# Shaping a nanobody against ClpS

The starting design is a nanobody (VHH) modelled against a helical surface of ClpS, the ATP-dependent Clp protease adapter protein of Bordetella bronchiseptica.

Target sequence: MSSTLDTQHDVVVEKQPARTAPPPMYQVVLLNDDYTPMEFVVKVLQKFFGKNSEDATRIMLQVHHEGRAVCGVYPRDLAATRIAQVSQYARARQHPLQCIMEPA

Starting design: QVQLVESGGGLVQAGGSLRLSCAASGFTVSDYMNAWFRRAPGKEREFVAAITPGSGSTFYTDSVKGRFTISRDHAKNTVSLQMNSLRPEDTAVYYCATVDFEELKIYWGQGTRVTVSA

This is the structural model for those sequences.
Amino acid sequence: MSSTLDTQHDVVVEKQPARTAPPPMYQVVLLNDDYTPMEFVVKVLQKFFGKNSEDATRIMLQVHHEGRAVCGVYPRDLAATRIAQVSQYARARQHPLQCIMEPA
Amino acid sequence: QVQLVESGGGLVQAGGSLRLSCAASGFTVSDYMNAWFRRAPGKEREFVAAITPGSGSTFYTDSVKGRFTISRDHAKNTVSLQMNSLRPEDTAVYYCATVDFEELKIYWGQGTRVTVSA
């Protein structure tokens, strides 16, 4: 009396420990450019990354000082969504602002 | 203890000039990014100009490029904003700021009022 192949498929379900691991996280990063207005960068940080006025201002200045700054940390799909939203918003207003993601 | 005190504001006719000064104490100005912001009536505080630590590279919001110059004096430990070709839209309270990227803080002065009449 042995189980059919159908019951053996149940054994495979135990398992995929990678599915229980914490999702990999990504930093969303803004890059400096010579054309995007600073007030636009502040607005992007507030609108898409939930930064208050002081934090958005500090991050905007960091982009100019260091060439780049981290805006938030997210799972991959959400980071990609934020990047797409920022890119669409910037391009609709004719700004070249670049937003990328990197492993955290 | 960081302290920033602005001076030099006042009333000026369009086309005129003013020089704002910011006296800093509790730190050396060249060790930090120093900036000027302004707040026009009914609006939020906005960036005007900044000067980087060490090298002293400068950057400006578009509306003031070519008219305003940020500088610092290491001996007096001051940051200045030379404002030329002033326009009525430059009317605002101007704030000196010091940005500490390590502590994630901006230190603000009390502000100095600039009024540009038509």
């Amino acid at each position: 009396m042995s189980s059919t192949l159908d019951t053996q498929h149940d054994v495979v379900v135990e398992k995929q420990p990678a599915r229980t691991a914490p999702p990999p996280m990504y930093q969303v990063v803004l890059l400096n450019d010579d054309y995007t207005p600073m007030e636009f960068v502040v607005k992007v940080l507030q609108k898409f990354f939930g930064k208050n006025s002081e934090d958005a201002t500090r991050i905007m200045l960091q982009v100019h000082h260091e060439g780049r700054a981290v805006c938030g940390v997210y799972p991959r799909d959400l980071a990609a969504t934020r990047i797409a939203q920022v890119s669409q918003y910037a391009r609709a207003r004719q700004h070249p602002l670049q937003c990328i993601m990197e492993p955290a | 203890q960081v302290q920033l005190v602005e001076s030099g504001g006042g009333l000026v006719q369009a086309g005129g000039s003013l020089r704002l000064s910011c006296a800093a104490s509790g730190f050396t100005v060249s060790d930090y990014m120093n900036a000027w912001f302004r707040r026009a009536p009914g609006k939020e505080r906005e960036f005007v100009a900044a000067i980087t630590p060490g090298s002293g590279s400068t950057f400006y919001t578009d509306s003031v490029k070519g008219r305003f110059t940020i500088s610092r004096d290491h001996a007096k430990n001051t940051v200045s904003l030379q404002m030329n070709s002033l326009r009525p839209e430059d009317t605002a309270v101007y704030y000196c700021a010091t940005v500490d990227f390590e502590e994630l803080k901006i230190y603000w002065g009390q502000g100095t009022r600039v009024t540009v009449s038509a």

Residues are numbered sequentially along each chain, not by an antibody scheme. Every verdict on binding is computed from a predicted structure, and nothing is measured.

The binder's three loops gather around target H65. M33 in CDR1 touches target L61 and H65. In CDR2, P53 meets target H65, while F59 lies against target M38, L61 and H64. In CDR3, F101 spans target R58, L61, Q62 and H65, L104 rests on target R58, and I106 contacts target E54 and R58. The binder's framework also takes part, with F37 on target T57 and F47 on target M38, M60 and L61.

Each variant makes substitutions in the running best, which begins as this design.

## The loops along target R58, L61 and H65

Variant 1. What do F101L, L104H and I106Y do together?

Result: Predicted binding is about the same, and the starting design stays. Binder L101 gives up target R58 and L61 but reaches E66. Binder H104 hydrogen-bonds to target R58 and Q62, and binder Y106 to the target backbone. The pose shifts, and binder R45 forms a salt bridge with target E54. New polar contacts may offset the lost packing.

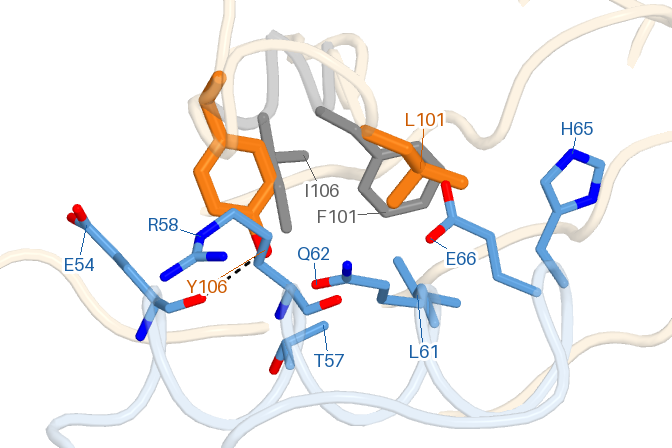
F101L and I106Y near target E54, R58, L61, Q62 and H65, with old side chains gray, new ones orange and target residues blue. These views use one predicted model apiece and draw its polar contacts as dashes; some don't hold up in repeat predictions, and the text doesn't count them.

Variant 2. How does the design respond to F59T, K105E and I106N?

Result: This variant is expected to be a weaker binder and is set aside. It cannot be placed reliably, so its contacts are unknown. Binder K105 only grazes the target, which makes the loss of the hydrophobic F59 and I106 side chains a plausible cause, though the charge reversal could also matter.

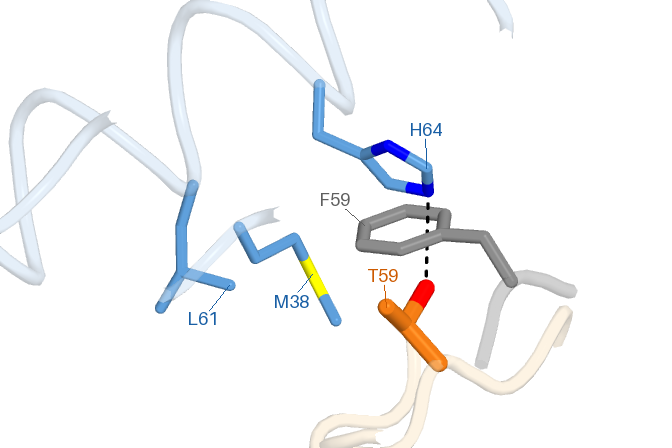
F59T beside target M38, L61 and H64.

Variant 3. What follows from M33Y, T52S and L104P?

Result: The combination is computed to be favorable and becomes the running best. Binder Y33 retains the contacts with target L61 and H65, and binder P104 stays on target R58. Binder S52 has no lasting contact, where threonine brushes target H65. In the framework, R45 gains a salt bridge with target E54 and a backbone hydrogen bond to target S53. This variant alone cannot assign the credit.

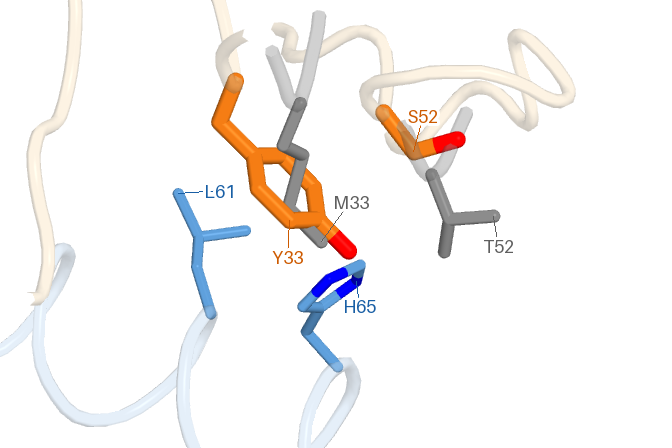
M33Y and T52S with target L61 and H65.

Variant 4. What happens when Y33M and P104L restore two starting residues?

Result: Little change in binding is expected, so Y33 and P104 are retained. The restored residues touch the same partners, although binder R45 loses its new bonds. Only T52S separates this variant from the start, which suggests that serine accounts for much of the preceding gain. Its contacts do not explain why.

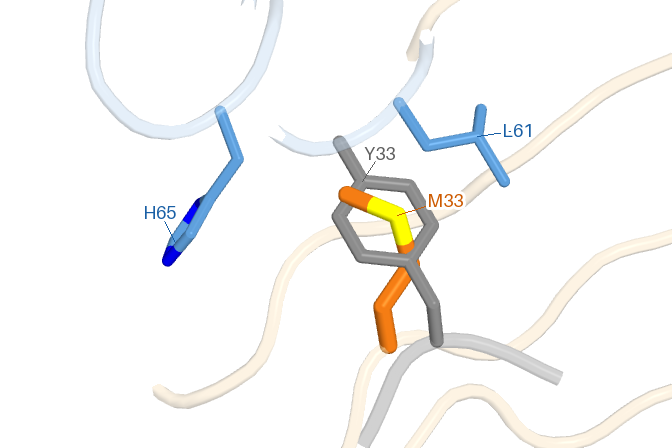
Y33M next to target L61 and H65.

## CDR2 and the patch at target M38 and H64

Variant 5. How do P53N, F59Y and P104D fare?

Result: Together they are computed to be unfavorable and are dropped. Binder D104 turns a packing contact with target R58 into a salt bridge, and binder Y59 reaches target L61 and H64 as well as M38. Binder N53, however, nearly loses target H65. The cost of stripping water from the new polar groups may outweigh the added contacts.

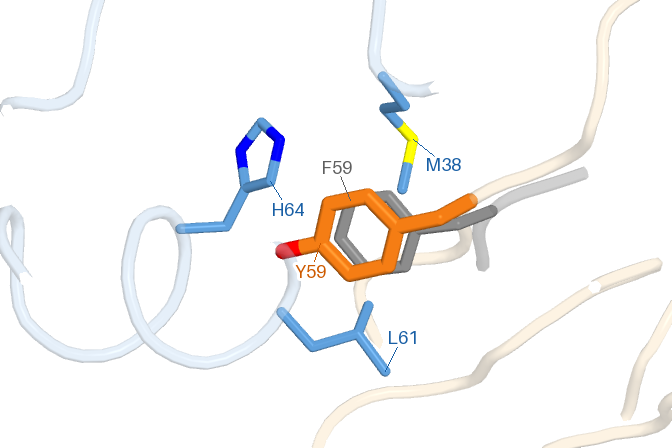
F59Y among target M38, L61 and H64.

Variant 6. What about P53A, F59L and I106R?

Result: A far weaker binder is expected, and the running best stands. No dependable arrangement emerges. The replaced residues contact target H65, M38, and E54 and R58, respectively. Shrinking two of them and putting a positive charge near target R58 could each contribute.

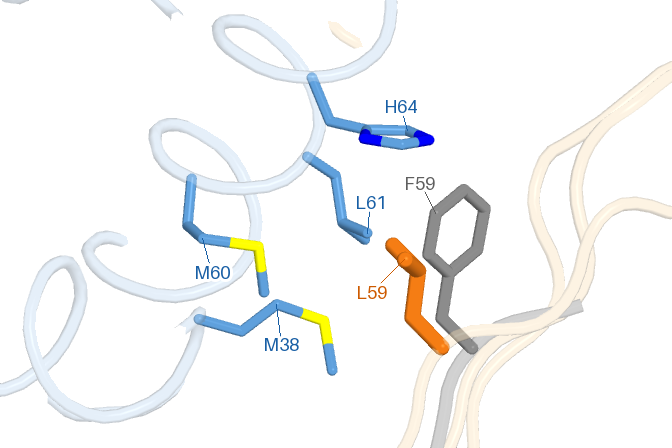
F59L with target M38, M60, L61 and H64.

## Binder position 33 and the neighboring loops

Variant 7. What is the effect of Y33H with F101L?

Result: The pair is computed to be unfavorable and is not kept. Binder H33 preserves tyrosine's partners, but L101 loses target R58 and L61. Binder P104 and I106 also leave target R58. Leucine seems unable to cover the ring's span, as in variant 1, where other changes may compensate.

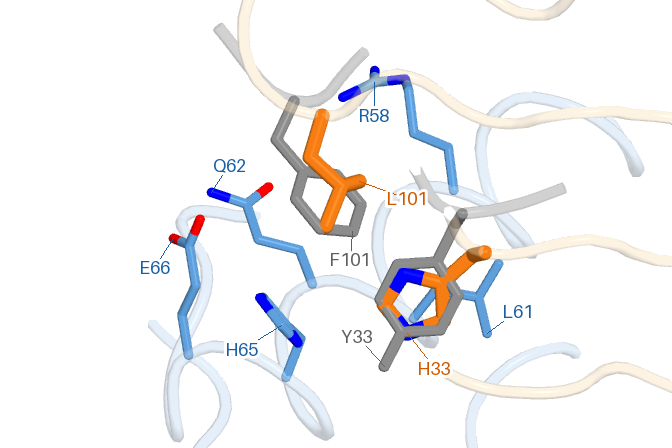
F101L and Y33H near target R58, L61, Q62 and H65.

Variant 8. Where do Y33S and I106N lead?

Result: They are expected to give a weaker binder, so neither carries forward. The short binder S33 loses target H65 and only skims L61. Binder N106 hydrogen-bonds to the backbone of target E54 but gives up isoleucine's packing against target E54 and R58. That bond appears a poor exchange for the surface lost at both positions.

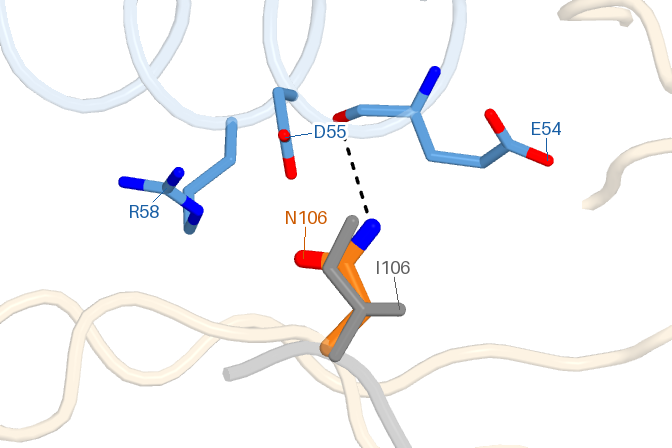
I106N beside target E54, D55 and R58.

Variant 9. How do Y33I, V99I and P104R compare with the running best?

Result: The set is computed to be roughly neutral and is not adopted. Binder I33 still meets target L61 and H65, while binder I99 and R104 both remain against target R58. Even a like charge is tolerated at position 104 here, perhaps because arginine can point its tip toward water.

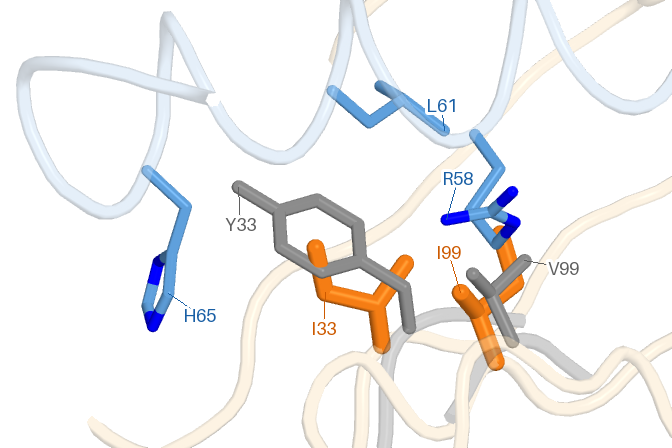
Y33I and V99I with target R58, L61 and H65.

Variant 10. What comes of Y33D and P53L?

Result: Expected binding is essentially unchanged, as is the running best. Binder D33 keeps target L61 and H65 and adds a hydrogen bond to the histidine, which binder L53 touches just as proline does. Gains and losses elsewhere, including binder F101 leaving target L61, may cancel.

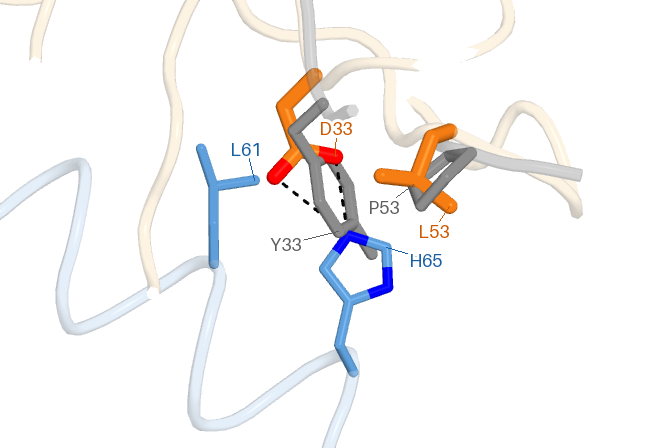
Y33D and P53L near target L61 and H65.

Variant 11. What do Y33S, V99T and P104G bring?

Result: They are computed to be strongly unfavorable and are discarded. The binder's placement becomes uncertain. Serine offers target L61 and H65 less surface than tyrosine, threonine adds polarity beside target R58, and glycine removes proline's restraint on CDR3. Reduced packing and a looser loop are plausible causes.

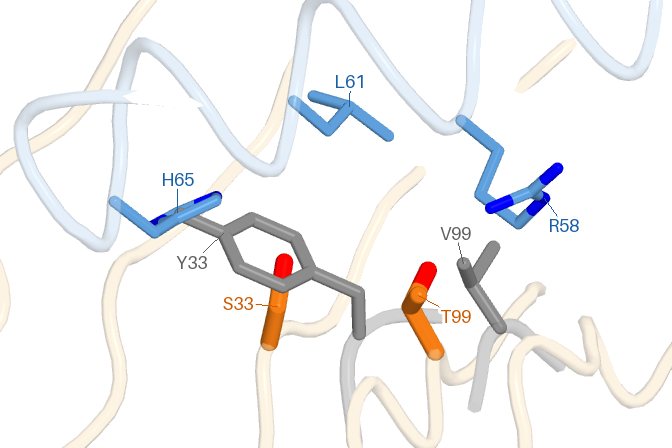
Y33S and V99T alongside target R58, L61 and H65.

## Binder positions 59 and 99, around target L61

Variant 12. What happens with F59I and V99F?

Result: This is expected to be a slightly stronger binder, and it becomes the running best. Binder F99 keeps valine's contact with target R58 and extends to target L61. Binder I59 touches target L61 and H64 in addition to M38. Elsewhere, binder Y33 gains a hydrogen bond to target H65, while binder P104 leaves target R58.

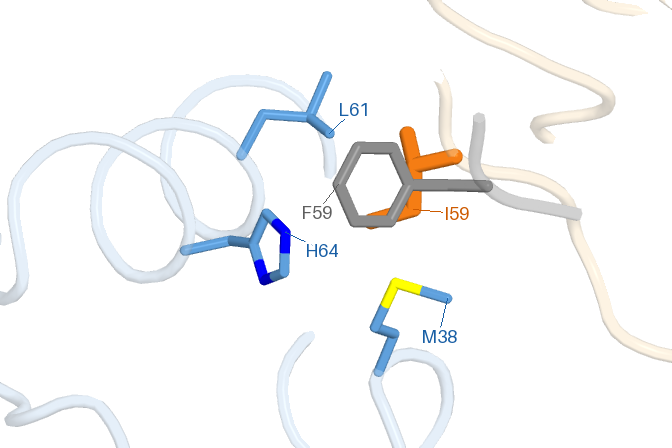
F59I beside target M38, L61 and H64.

Variant 13. What does I59F do alone?

Result: The reversal is computed to be favorable and is carried forward. Binder position 59 still meets target M38, L61 and H64, so the broad ring probably fits that patch better than branched isoleucine. Binder D100 and E103 also gain backbone hydrogen bonds to target R58. V99F is now the only difference from variant 3, which identifies it as the helpful substitution in variant 12.

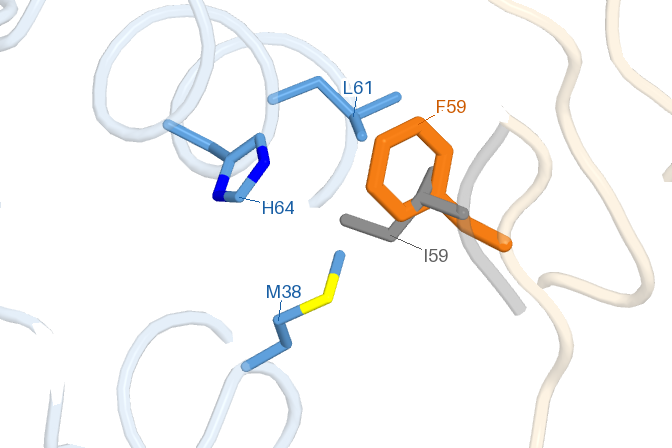
I59F among target M38, L61 and H64.

## CDR3 and the surrounding loop surface

Variant 14. How does the design take Y33I, F101A and I106H?

Result: It is expected to be a much weaker binder, and the set is dropped. No trustworthy pose is found. Alanine removes the binder ring that spans target R58, L61, Q62, H65 and E66. That is a likely cause, since I33 is tolerated in variant 9, but I106H may share the blame.

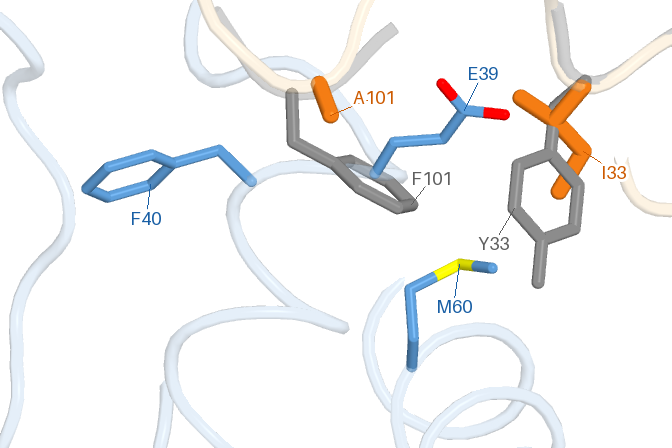
F101A and Y33I with target E39, F40 and M60, the earlier binder overlaid on the variant's pose.

Variant 15. What is the effect of F99D by itself?

Result: This substitution is computed to be highly unfavorable and is rejected. The binder no longer has a well-defined position. A ring lying against target R58 and L61 becomes a short, charged side chain that is probably costly to bury, even with an arginine nearby.

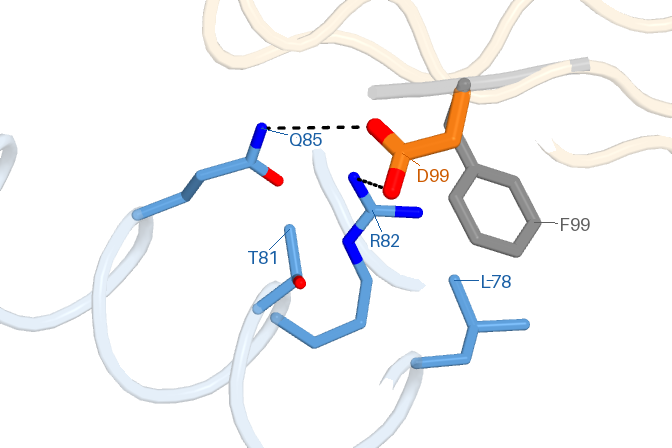
F99D with target L78, T81, R82 and Q85, the earlier binder superimposed on the variant's pose.

Variant 16. What if F99D comes with P53T and F101Q?

Result: A far weaker binder is again expected, leaving the running best in place. The new contacts cannot be read reliably. Polar replacements for binder P53 and F101, both of which touch target H65, do not rescue F99D, and their own cost cannot be separated from it.

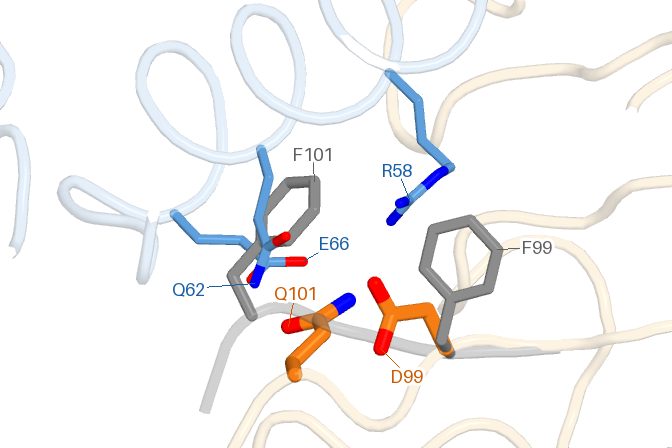
F101Q and F99D with target R58, Q62 and E66, the earlier binder aligned to the variant's pose.

Variant 17. How do S55G, S57N and F99I fare?

Result: The variant is expected to be a stronger binder and takes over as the running best. Binder position 55 still makes no sustained contact, and N57 just brushes target H64. Binder I99 keeps target R58 but loses L61, while binder A50 picks up target L61 and binder P104 returns to target R58. The backbone bonds from binder D100 and E103 disappear. These exchanges do not clearly explain the gain; glycine and asparagine may suit the CDR2 turn.

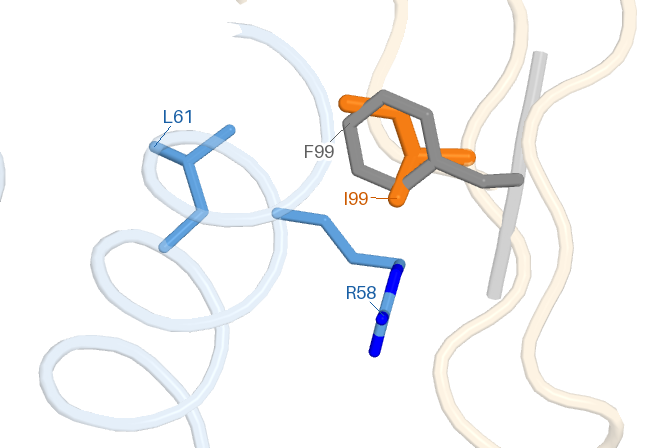
F99I next to target R58 and L61.

Variant 18. What follows from Y33H, S52T and P104E?

Result: The trio is computed to be unfavorable and is not kept. Binder H33 stays against target L61 and H65 but lacks tyrosine's hydrogen bond. Binder E104 touches target R58 without a salt bridge, binder position 52 remains out of steady contact, and binder F59 loses target M38. Undoing T52S may also contribute, given variant 4.

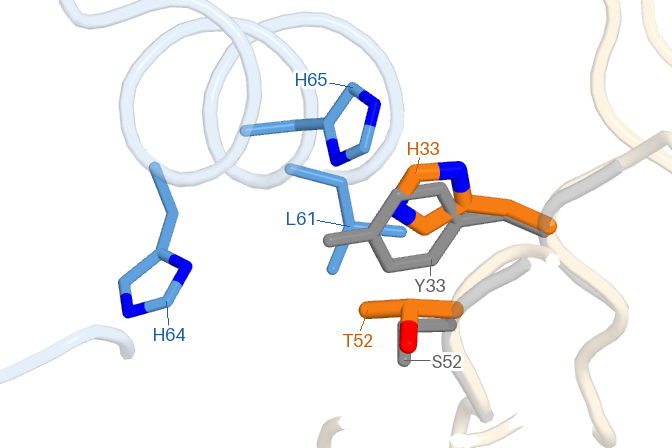
Y33H and S52T near target L61, H64 and H65.

## The whole interface

The overall best is variant 17, which is expected to be a far stronger binder than the start and has a confidently predicted interface. It carries M33Y, T52S, S55G, S57N, V99I and L104P.

Final design: QVQLVESGGGLVQAGGSLRLSCAASGFTVSDYYNAWFRRAPGKEREFVAAISPGGGNTFYTDSVKGRFTISRDHAKNTVSLQMNSLRPEDTAVYYCATIDFEEPKIYWGQGTRVTVSA

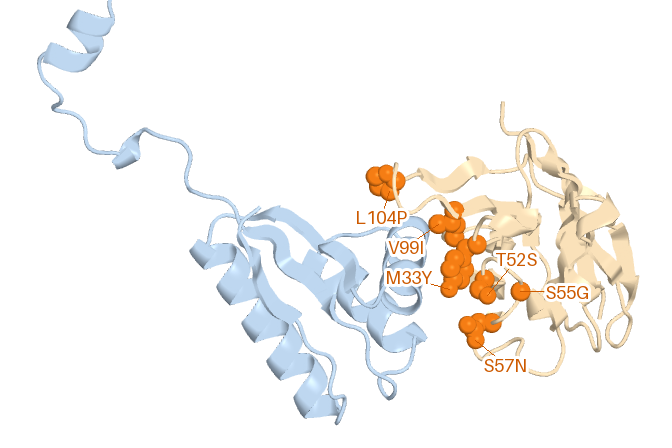
The final complex, with the target pale blue, the binder pale orange and side chains that differ from the start as orange spheres.

The predictions favor a binder that covers target M38 and the helix from E54 to H65 with mostly nonpolar side chains. On the binder, that means phenylalanine at 59 for target M38, L61 and H64, a broad ring at 101 for target R58, L61, Q62 and H65, and isoleucine or phenylalanine at 99. Binder I106 covers target E54 and R58, although the evidence at 101 and 106 comes only from combined substitutions. The binder's framework completes the surface, with F37 and F47 packing against the target and R45 pairing with target E54.

Binder positions 33 and 104 accept more variety, with tyrosine and proline in the best design, though every variant with serine or histidine at 33 loses ground. Serine at binder position 52 appears useful despite having no steady contact, while G55 and N57 are supported only together with I99.

The predictions argue against aspartate at binder position 99 and against shrinking several packing side chains at once. They also give no support for adding acidic residues to CDR3 simply because target R58 is close: every variant that does so is expected to be a weaker binder.